The target was a FecR domain-containing protein from Pseudomonadota, possibly a single domain of the full protein. Its binding site comprised β-strands bearing both hydrophobic and charged side chains, together with adjoining loops. The binder was a 114-residue nanobody (VHH).

Target sequence: MLVAAMACVVAQPAMAEIGRIKNVTSGVEVIRDGRAIPARPGLKLEQGDVISTGTSGRVGITLADDSRMAMGPNSRITLDEFEYDRRRQTGRSVTSVNRGSLGVTSGNITRTGRDAMRVRTPTSTLGVRGTTFVVEVAE

Starting nanobody: DVQLQESGGGLVQAGGSLRLSCAASGSTSSLIKMGWWRQAPGKEREFVARISYNGYPKLADSVKGRFTISIDSAENTLALQMNRLKPEDTAVYYCFAVGDGIYWGQGTQVTVSS

In silico complex, binder last:
């Protein structure tokens, strides 16, 4: 008689989910509160998460406003701030590109106001006004 | 590599204050966040606070309103102001930093007497 021990699914604390990983290769991790979390499709992202790709890593991300972000290899971004309230038409998104490259296709947050979505680099801050663009940061 | 050195720990009576510091040295140009975890005797480590180099803080619920985290990104120096300390805050406090890797300090003891 085979006895299957079913581990109860750990109930995650109710945190403000700001997005999810949609697709990911090996060599990608999420760093949260000083700990690395292996990236996998469906992983819920939180404000403050750092996403890091290695030499062959690629990842696609969908934020709660349907913005899409894509990272290529050797890249690091921080989801500094994200708040989106469709009903009240308010929002604020700040993403830092700390290293490497980030492609962005803006979603519904840009309808909440001018400068609702911003991307920062070590040397500048970019307001997102277009639908699709790429940011690259030298190592 | 990044080296982290904590300071400012010690013994304080309940209700008192301490200020912890953590200095980062070495290859610090990649650093983007710093923070604190603590470990009380017989317990697992627990998150205390962290802050990004551009100033976005997060504090654990158990310390909100009592602790304040700050960073001097130009000096790579992290501070934790701890007010209204309780005996349950007694722990070794470990600094961490995030950059090209994750780095940890050796820890500093905080003891809060009743």
């Amino acid at each position: 008689m085979l006895v299957a021990a079913m581990a109860c699914v750990v109930a995650q604390p109710a945190m403000a989910e700001i997005g999810r990983i949609k697709n990911v290769t090996s060599g990608v991790e999420v760093i949260r509160d000083g700990r690395a979390i292996p990236a996998r499709p469906g992983l819920k992202l939180e404000q403050g998460d750092v996403i890091s790709t290695g030499t062959s890593g690629r990842v696609g991300i969908t934020l709660a406003d349907d913005s899409r972000m894509a990272m290529g290899p050797n890249s690091r971004i921080t989801l500094d701030e994200f708040e989106y309230d469709r009903r009240r038409q308010t929002g604020r998104s700040v993403t830092s590109v700390n290293r490497g490259s980030l492609g962005v296709t803006s979603g519904n947050i840009t309808r909440t106001g001018r400068d609702a979505m911003r991307v920062r680099t070590p040397t500048s801050t970019l307001g997102v006004r277009g639908t699709t663009f790429v940011v690259e940061v030298a190592e | 590599d990044v080296q982290l050195q904590e300071s400012g720990g010690g013994l304080v009576q309940a209700g008192g204050s301490l200020r912890l510091s953590c200095a980062a040295s070495g290859s610090t140009s990649s650093l983007i966040k710093m923070g604190w975890w603590r470990q009380a005797p017989g317990k697992e480590r627990e998150f205390v606070a962290r802050i990004s180099y551009n100033g976005y803080p997060k504090l654990a619920d158990s310390v909100k309103g009592r602790f304040t985290i700050s960073i001097d990104s130009a000096e790579n120096t992290l501070a934790l102001q701890m007010n209204r300390l309780k005996p349950e805050d007694t722990a070794v406090y470990y600094c961490f930093a995030v950059g090209d890797g994750i780095y940890w300090g050796q820890g500093t003891q905080v003891t809060v007497s009743s």

Residues are numbered sequentially along each chain, without an antibody numbering scheme. All structures and binding outcomes were computed, and none was measured. Each variant was made from, and compared with, the best design so far, called the reference.

## Variant 1: Y56G

For binding to the target, Y56G in CDR2 was predicted to be very harmful. The tyrosine had lain against target D80 and E81 and hydrogen-bonded to E81. Glycine could supply neither side-chain interaction, and no reliable complex was obtained.

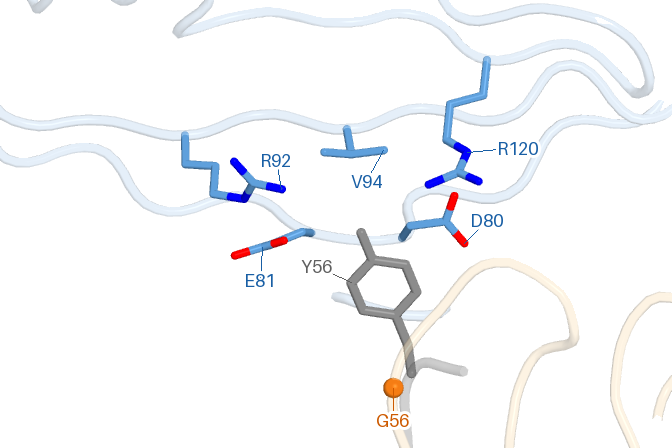
Y56G overlaid on the reference pose near target D80 and E81, with the old side chain gray, the new residue orange and target residues blue. Only one of the repeated predictions is pictured each time, with dashes for its possible hydrogen bonds; the discussion ignores those that don't recur across predictions.

## Variant 2: K33F and I102F

K33F in CDR1 and I102F in CDR3 together greatly weakened predicted binding. K33 had touched target V50 and hydrogen-bonded to the G48 backbone, while I102 had rested on target I31, G34 and R35. The rings may have been too bulky, but no dependable pose emerged, and their effects could not be separated.

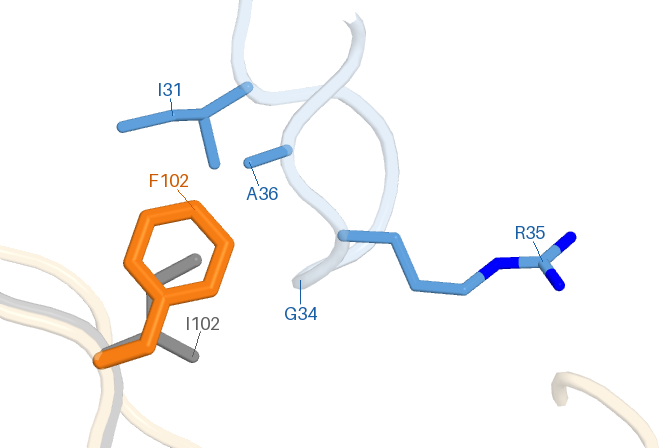
I102F overlaid on the reference pose beside target I31, G34 and R35.

## Variant 3: K58H

The modelled interface after K58H in CDR2 was much less stable. K58 had formed a salt bridge with D33 in a target loop. Histidine, shorter and mostly uncharged, probably could not maintain it, and the binder's placement became uncertain.

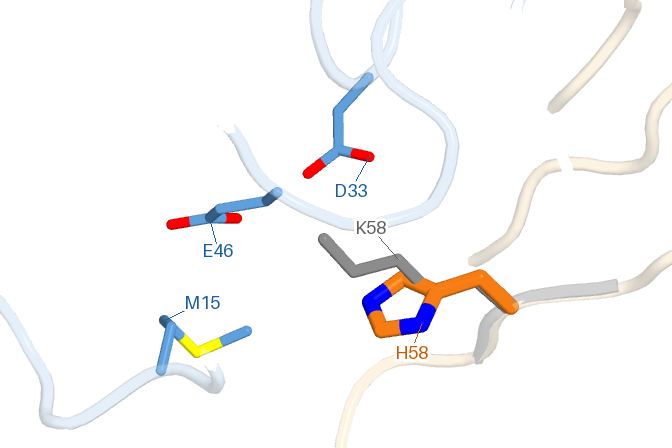
K58H overlaid on the reference pose near target D33 and E46.

## Variant 4: I102L

Here I102L sharply lowered predicted binding, leaving no trustworthy pose. Leucine matches isoleucine in size and hydrophobicity but branches farther from the backbone. That shape may have fitted poorly against target I31, G34 and R35, although the contacts did not explain so large a loss.

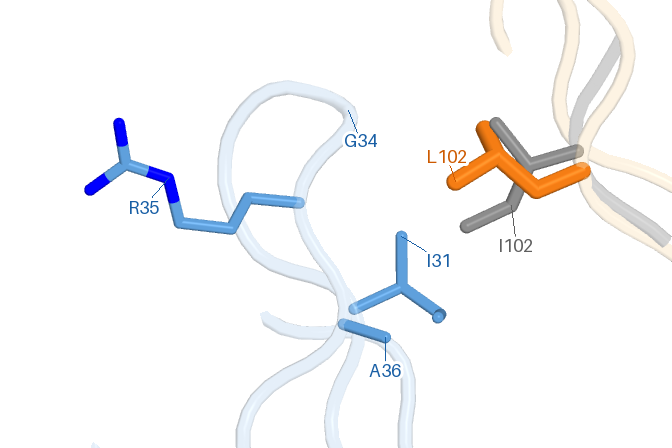
I102L beside target I31, G34 and R35.

## Variant 5: N54L

The N54L replacement in CDR2 left predicted affinity about the same. Asparagine's hydrogen bonds to target D80 and S96 were lost, and leucine leaned against target R120 instead. The new packing may have offset the loss. The reference was retained.

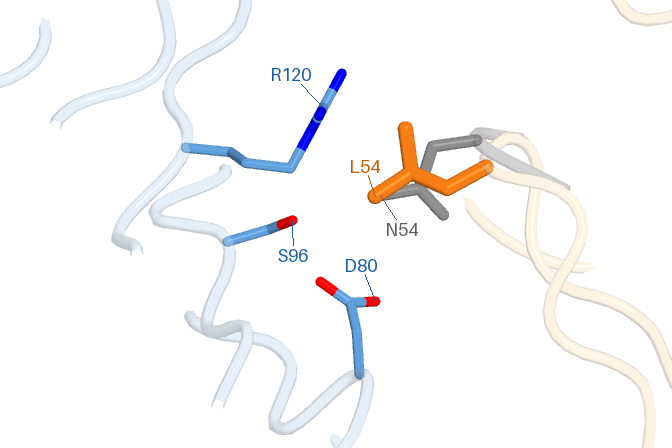
N54L among target D80, S96 and R120.

## Variant 6: K58S and I102K

For binding, K58S with I102K was predicted to be highly detrimental. The pair removed the salt bridge to target D33 and introduced a positive charge where isoleucine had met target I31 and R35. Either could have accounted for the lack of a credible complex.

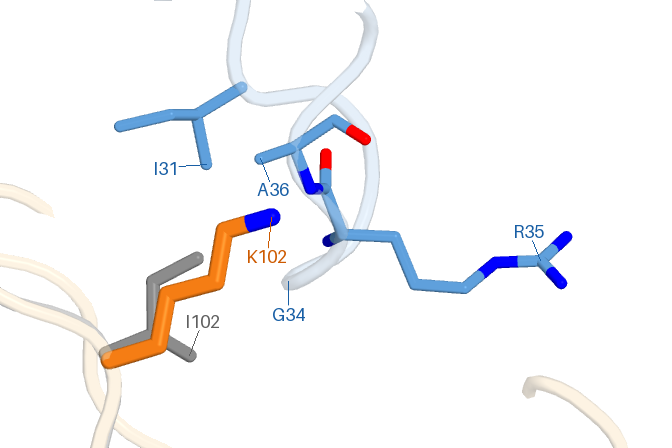
I102K overlaid on the reference pose beside target I31, G34 and R35.

## Variant 7: N54G

N54G hurt predicted binding. The hydrogen bonds to target D80 and S96 disappeared, and glycine only grazed target R120, although binder Y56 gained a hydrogen bond to that arginine. Comparison with leucine suggested that losing the original bonds was tolerable when a side chain provided other contact.

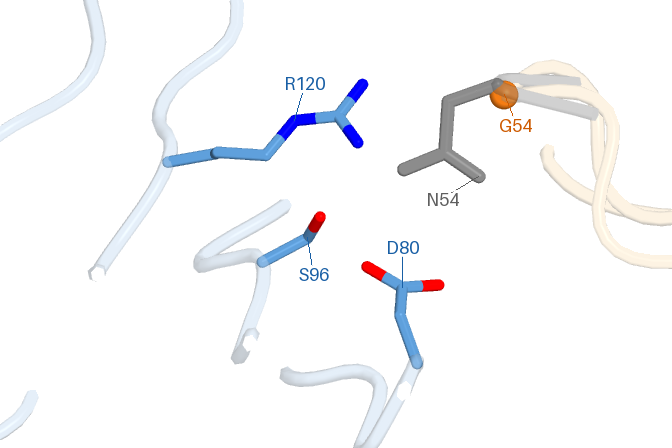
N54G among target D80, S96 and R120.

## Variant 8: K58S

The modelled interface after K58S alone was far less stable, with no reliable pose. Serine lacked the reach and charge to pair with target D33. This replacement was therefore sufficient for a loss like that of variant 6, leaving the effect of I102K unknown.

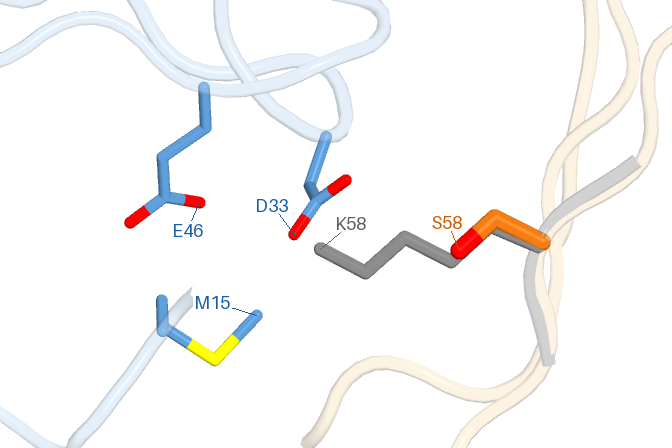
K58S overlaid on the reference pose near target D33 and E46.

## Variant 9: D100M

Here D100M in CDR3 greatly reduced predicted binding. The aspartate had formed a salt bridge with target R76, which neutral methionine could not preserve. The complex was no longer modelled with confidence, suggesting that the starting design relied on this charge pair.

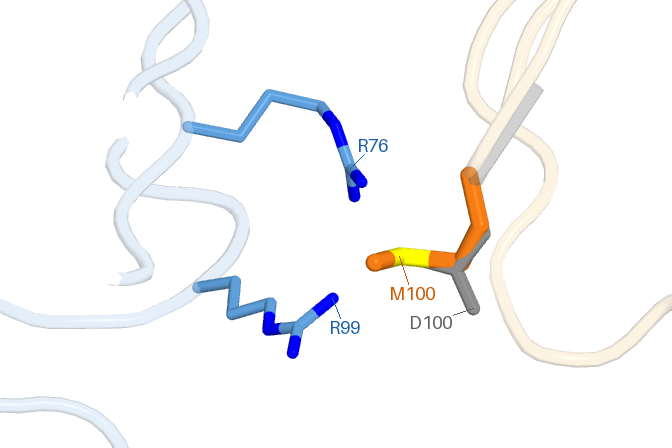
D100M overlaid on the reference pose near target R76 and R99.

## Variant 10: Y56I and G99D

Y56I combined with G99D in CDR3 severely compromised predicted affinity. Isoleucine could not reproduce the tyrosine's hydrogen bond to target E81. Aspartate may have strained the loop at G99, whose backbone had bonded to target R76. No dependable pose resulted, and neither replacement was tested alone.

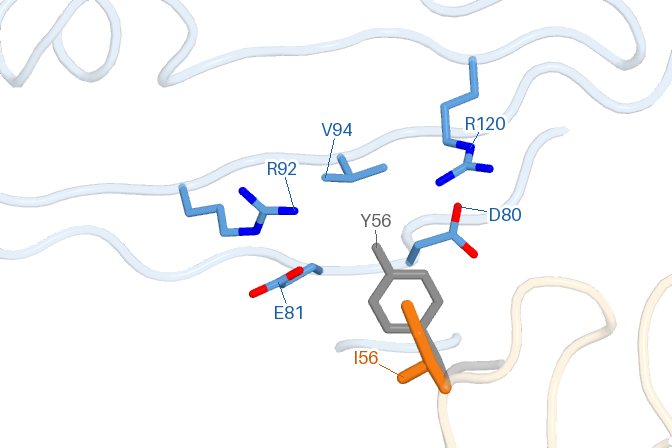
Y56I overlaid on the reference pose near target D80 and E81.

## Variant 11: I32Y

For binding, I32Y in CDR1 was predicted to be strongly unfavorable. Isoleucine had sat against target V50, R76 and N98. The larger tyrosine may have crowded this patch, though the resulting complex was too uncertain to confirm it.

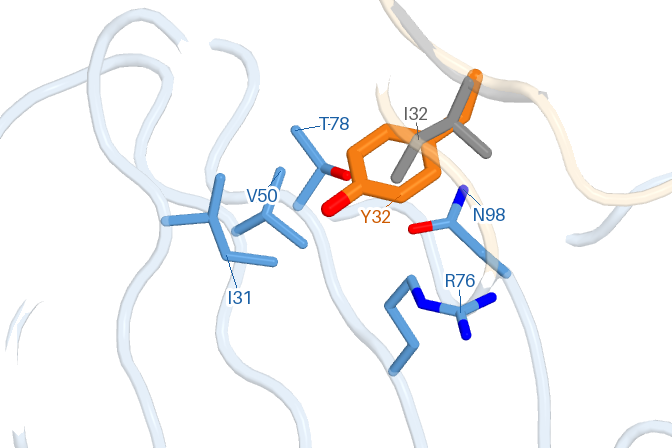
I32Y overlaid on the reference pose near target V50, R76 and N98.

## Variant 12: I32L and Y56R

I32L with Y56R badly weakened predicted binding and gave no credible pose. Leucine altered the shape presented to target V50, R76 and N98. Arginine might have complemented acidic target D80 and E81, but it displaced the ring that had rested there. Their separate contributions were unresolved.

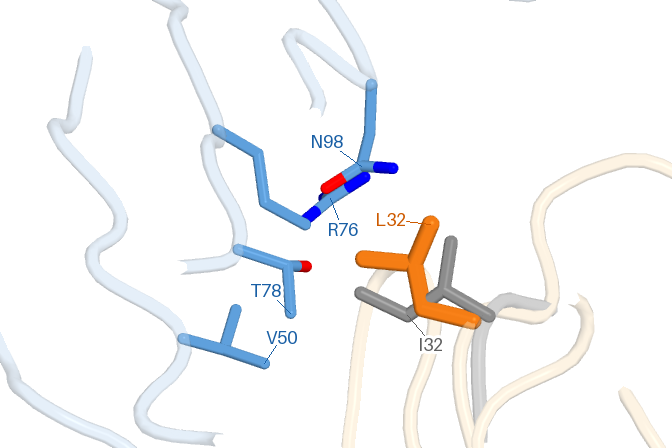
I32L overlaid on the reference pose near target V50, R76 and N98.

## Variant 13: I32E

The modelled interface after I32E was much less stable, and the binder could not be placed reliably. Although target R76 offered a possible charge partner, burying a long, charged side chain beside hydrophobic target V50 may have been too costly.

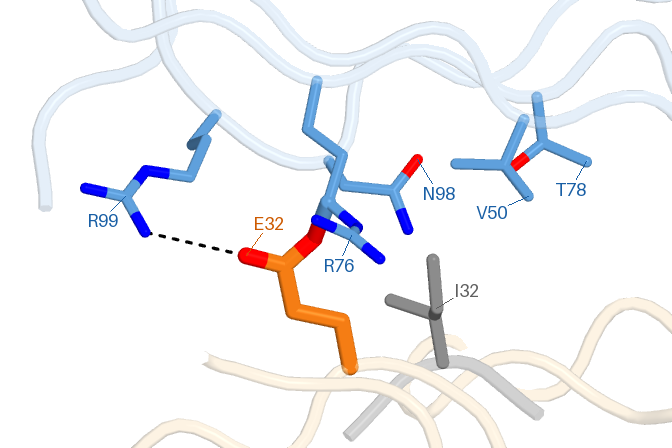
I32E near target V50, R76, N98 and R99.

## Variant 14: K33T

Here K33T raised predicted binding. Threonine gave up lysine's hydrogen bond to the target G48 backbone and only brushed target V50. Lost contacts did not explain the gain, but a compact, neutral residue may have been easier to accommodate. This variant became the reference.

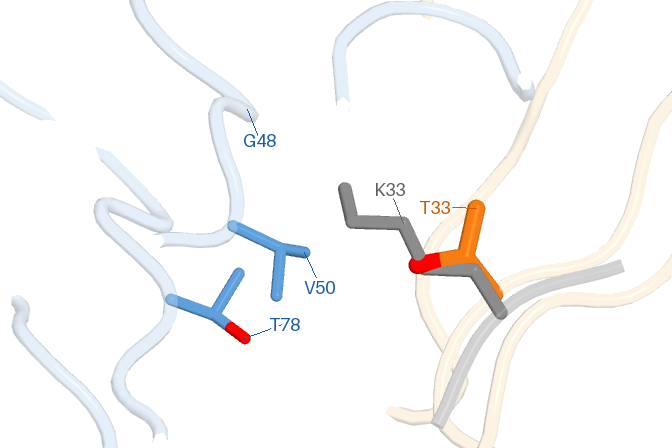
K33T beside target G48, V50 and T78.

## Variant 15: I102T

The I102T replacement spared predicted affinity, leaving it essentially unchanged. In the new reference, I102 touched target I31 and G34, and threonine kept only the G34 contact. Both residues branch at the β-carbon, so shape may have mattered more than hydrophobicity, although leucine had been tested on a different reference. I102T was not adopted at this step.

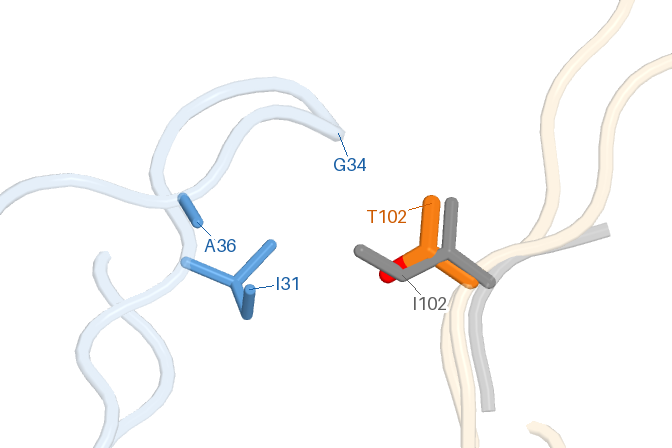
I102T beside target I31, G34 and A36.

## Variant 16: K58W

For binding, K58W was predicted to be very damaging, with no trustworthy complex. Tryptophan offered ample surface but no charge for target D33. As with histidine and serine, loss of the salt bridge was the likely cause.

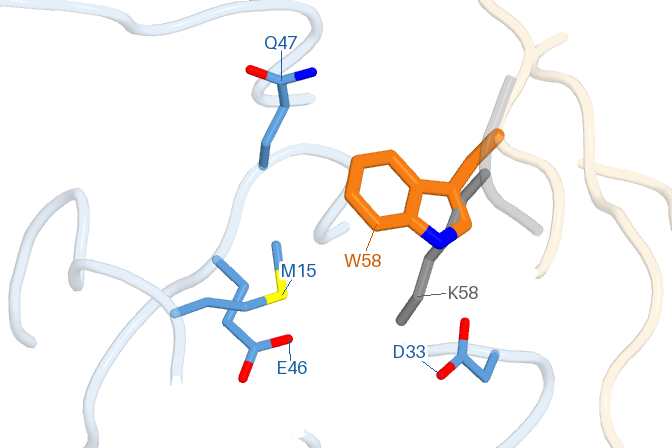
K58W near target D33, E46 and Q47.

## Variant 17: I32S

I32S helped predicted binding. Isoleucine's packing against target V50, R76 and N98 gave way to light contact with R76, T78 and N98, while the backbone of binder S30 gained a hydrogen bond to R76. The small side chain may have let CDR1 settle closer, which would also fit the losses with tyrosine and glutamate. This variant, retaining K33T, became the reference.

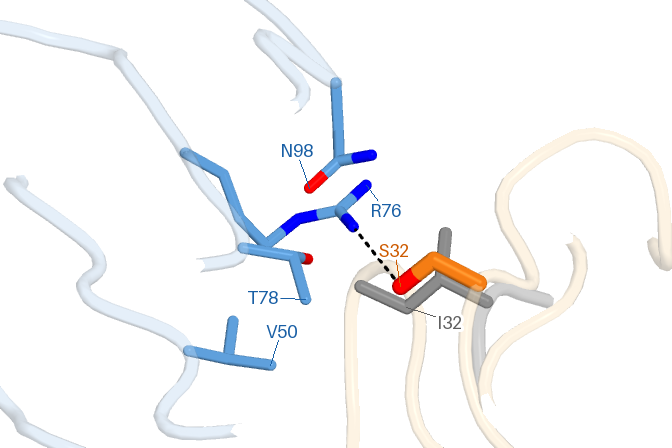
I32S among target V50, R76, T78 and N98.

## Variant 18: N54Q and I102T

The modelled interface after N54Q and I102T was more stable. Glutamine exchanged the hydrogen bonds to target D80 and S96 for packing against D80 and R120 and a hydrogen bond to R120. T102 again kept only the contact with target G34. Because I102T had been neutral earlier, glutamine's longer polar side chain was the likelier source of the gain, although it was not tested alone. Both replacements were kept.

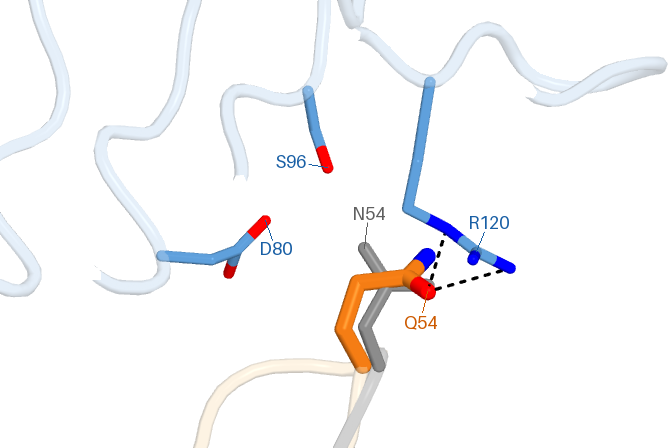
N54Q among target D80, S96 and R120.

## Final design

Variant 18 was the best overall, carrying I32S, K33T, N54Q and I102T. Its complex was modelled with confidence, and its predicted binding was far better than that of the starting nanobody.

Final nanobody: DVQLQESGGGLVQAGGSLRLSCAASGSTSSLSTMGWWRQAPGKEREFVARISYQGYPKLADSVKGRFTISIDSAENTLALQMNRLKPEDTAVYYCFAVGDGTYWGQGTQVTVSS

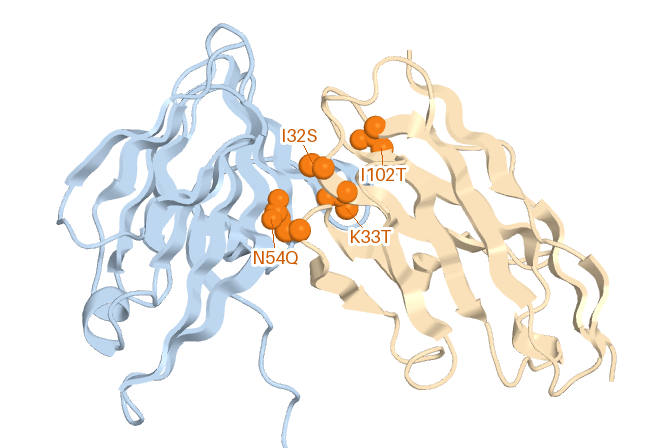
The final complex, with the target pale blue, the binder pale orange and side chains that differ from the start shown as orange spheres.

## What the predictions favor

The predictions favored positive charge at target D33, which formed salt bridges with binder K58 and R50 in the final design. Binder W37, F47 and F96 surrounded the same loop with aromatic side chains, and V98 covered target I31 and V50, though these four were never varied.

At target D80, E81 and R120, the preferred partners combined packing with hydrogen bonding: tyrosine at binder position 56 and glutamine at 54, supported by S52. Target R76 took hydrogen bonds from the backbones of binder S30 and G99. Binder D100 appeared important initially and is prudent to keep, although its salt bridge was not among the final contacts.

Small, neutral, polar residues were favored at binder positions 32 and 33, and β-branched isoleucine or threonine at 102. The predictions argued against replacing K58, placing glycine at 54 or 56, putting tyrosine or glutamate at 32, and assuming that leucine could stand in for isoleucine at 102.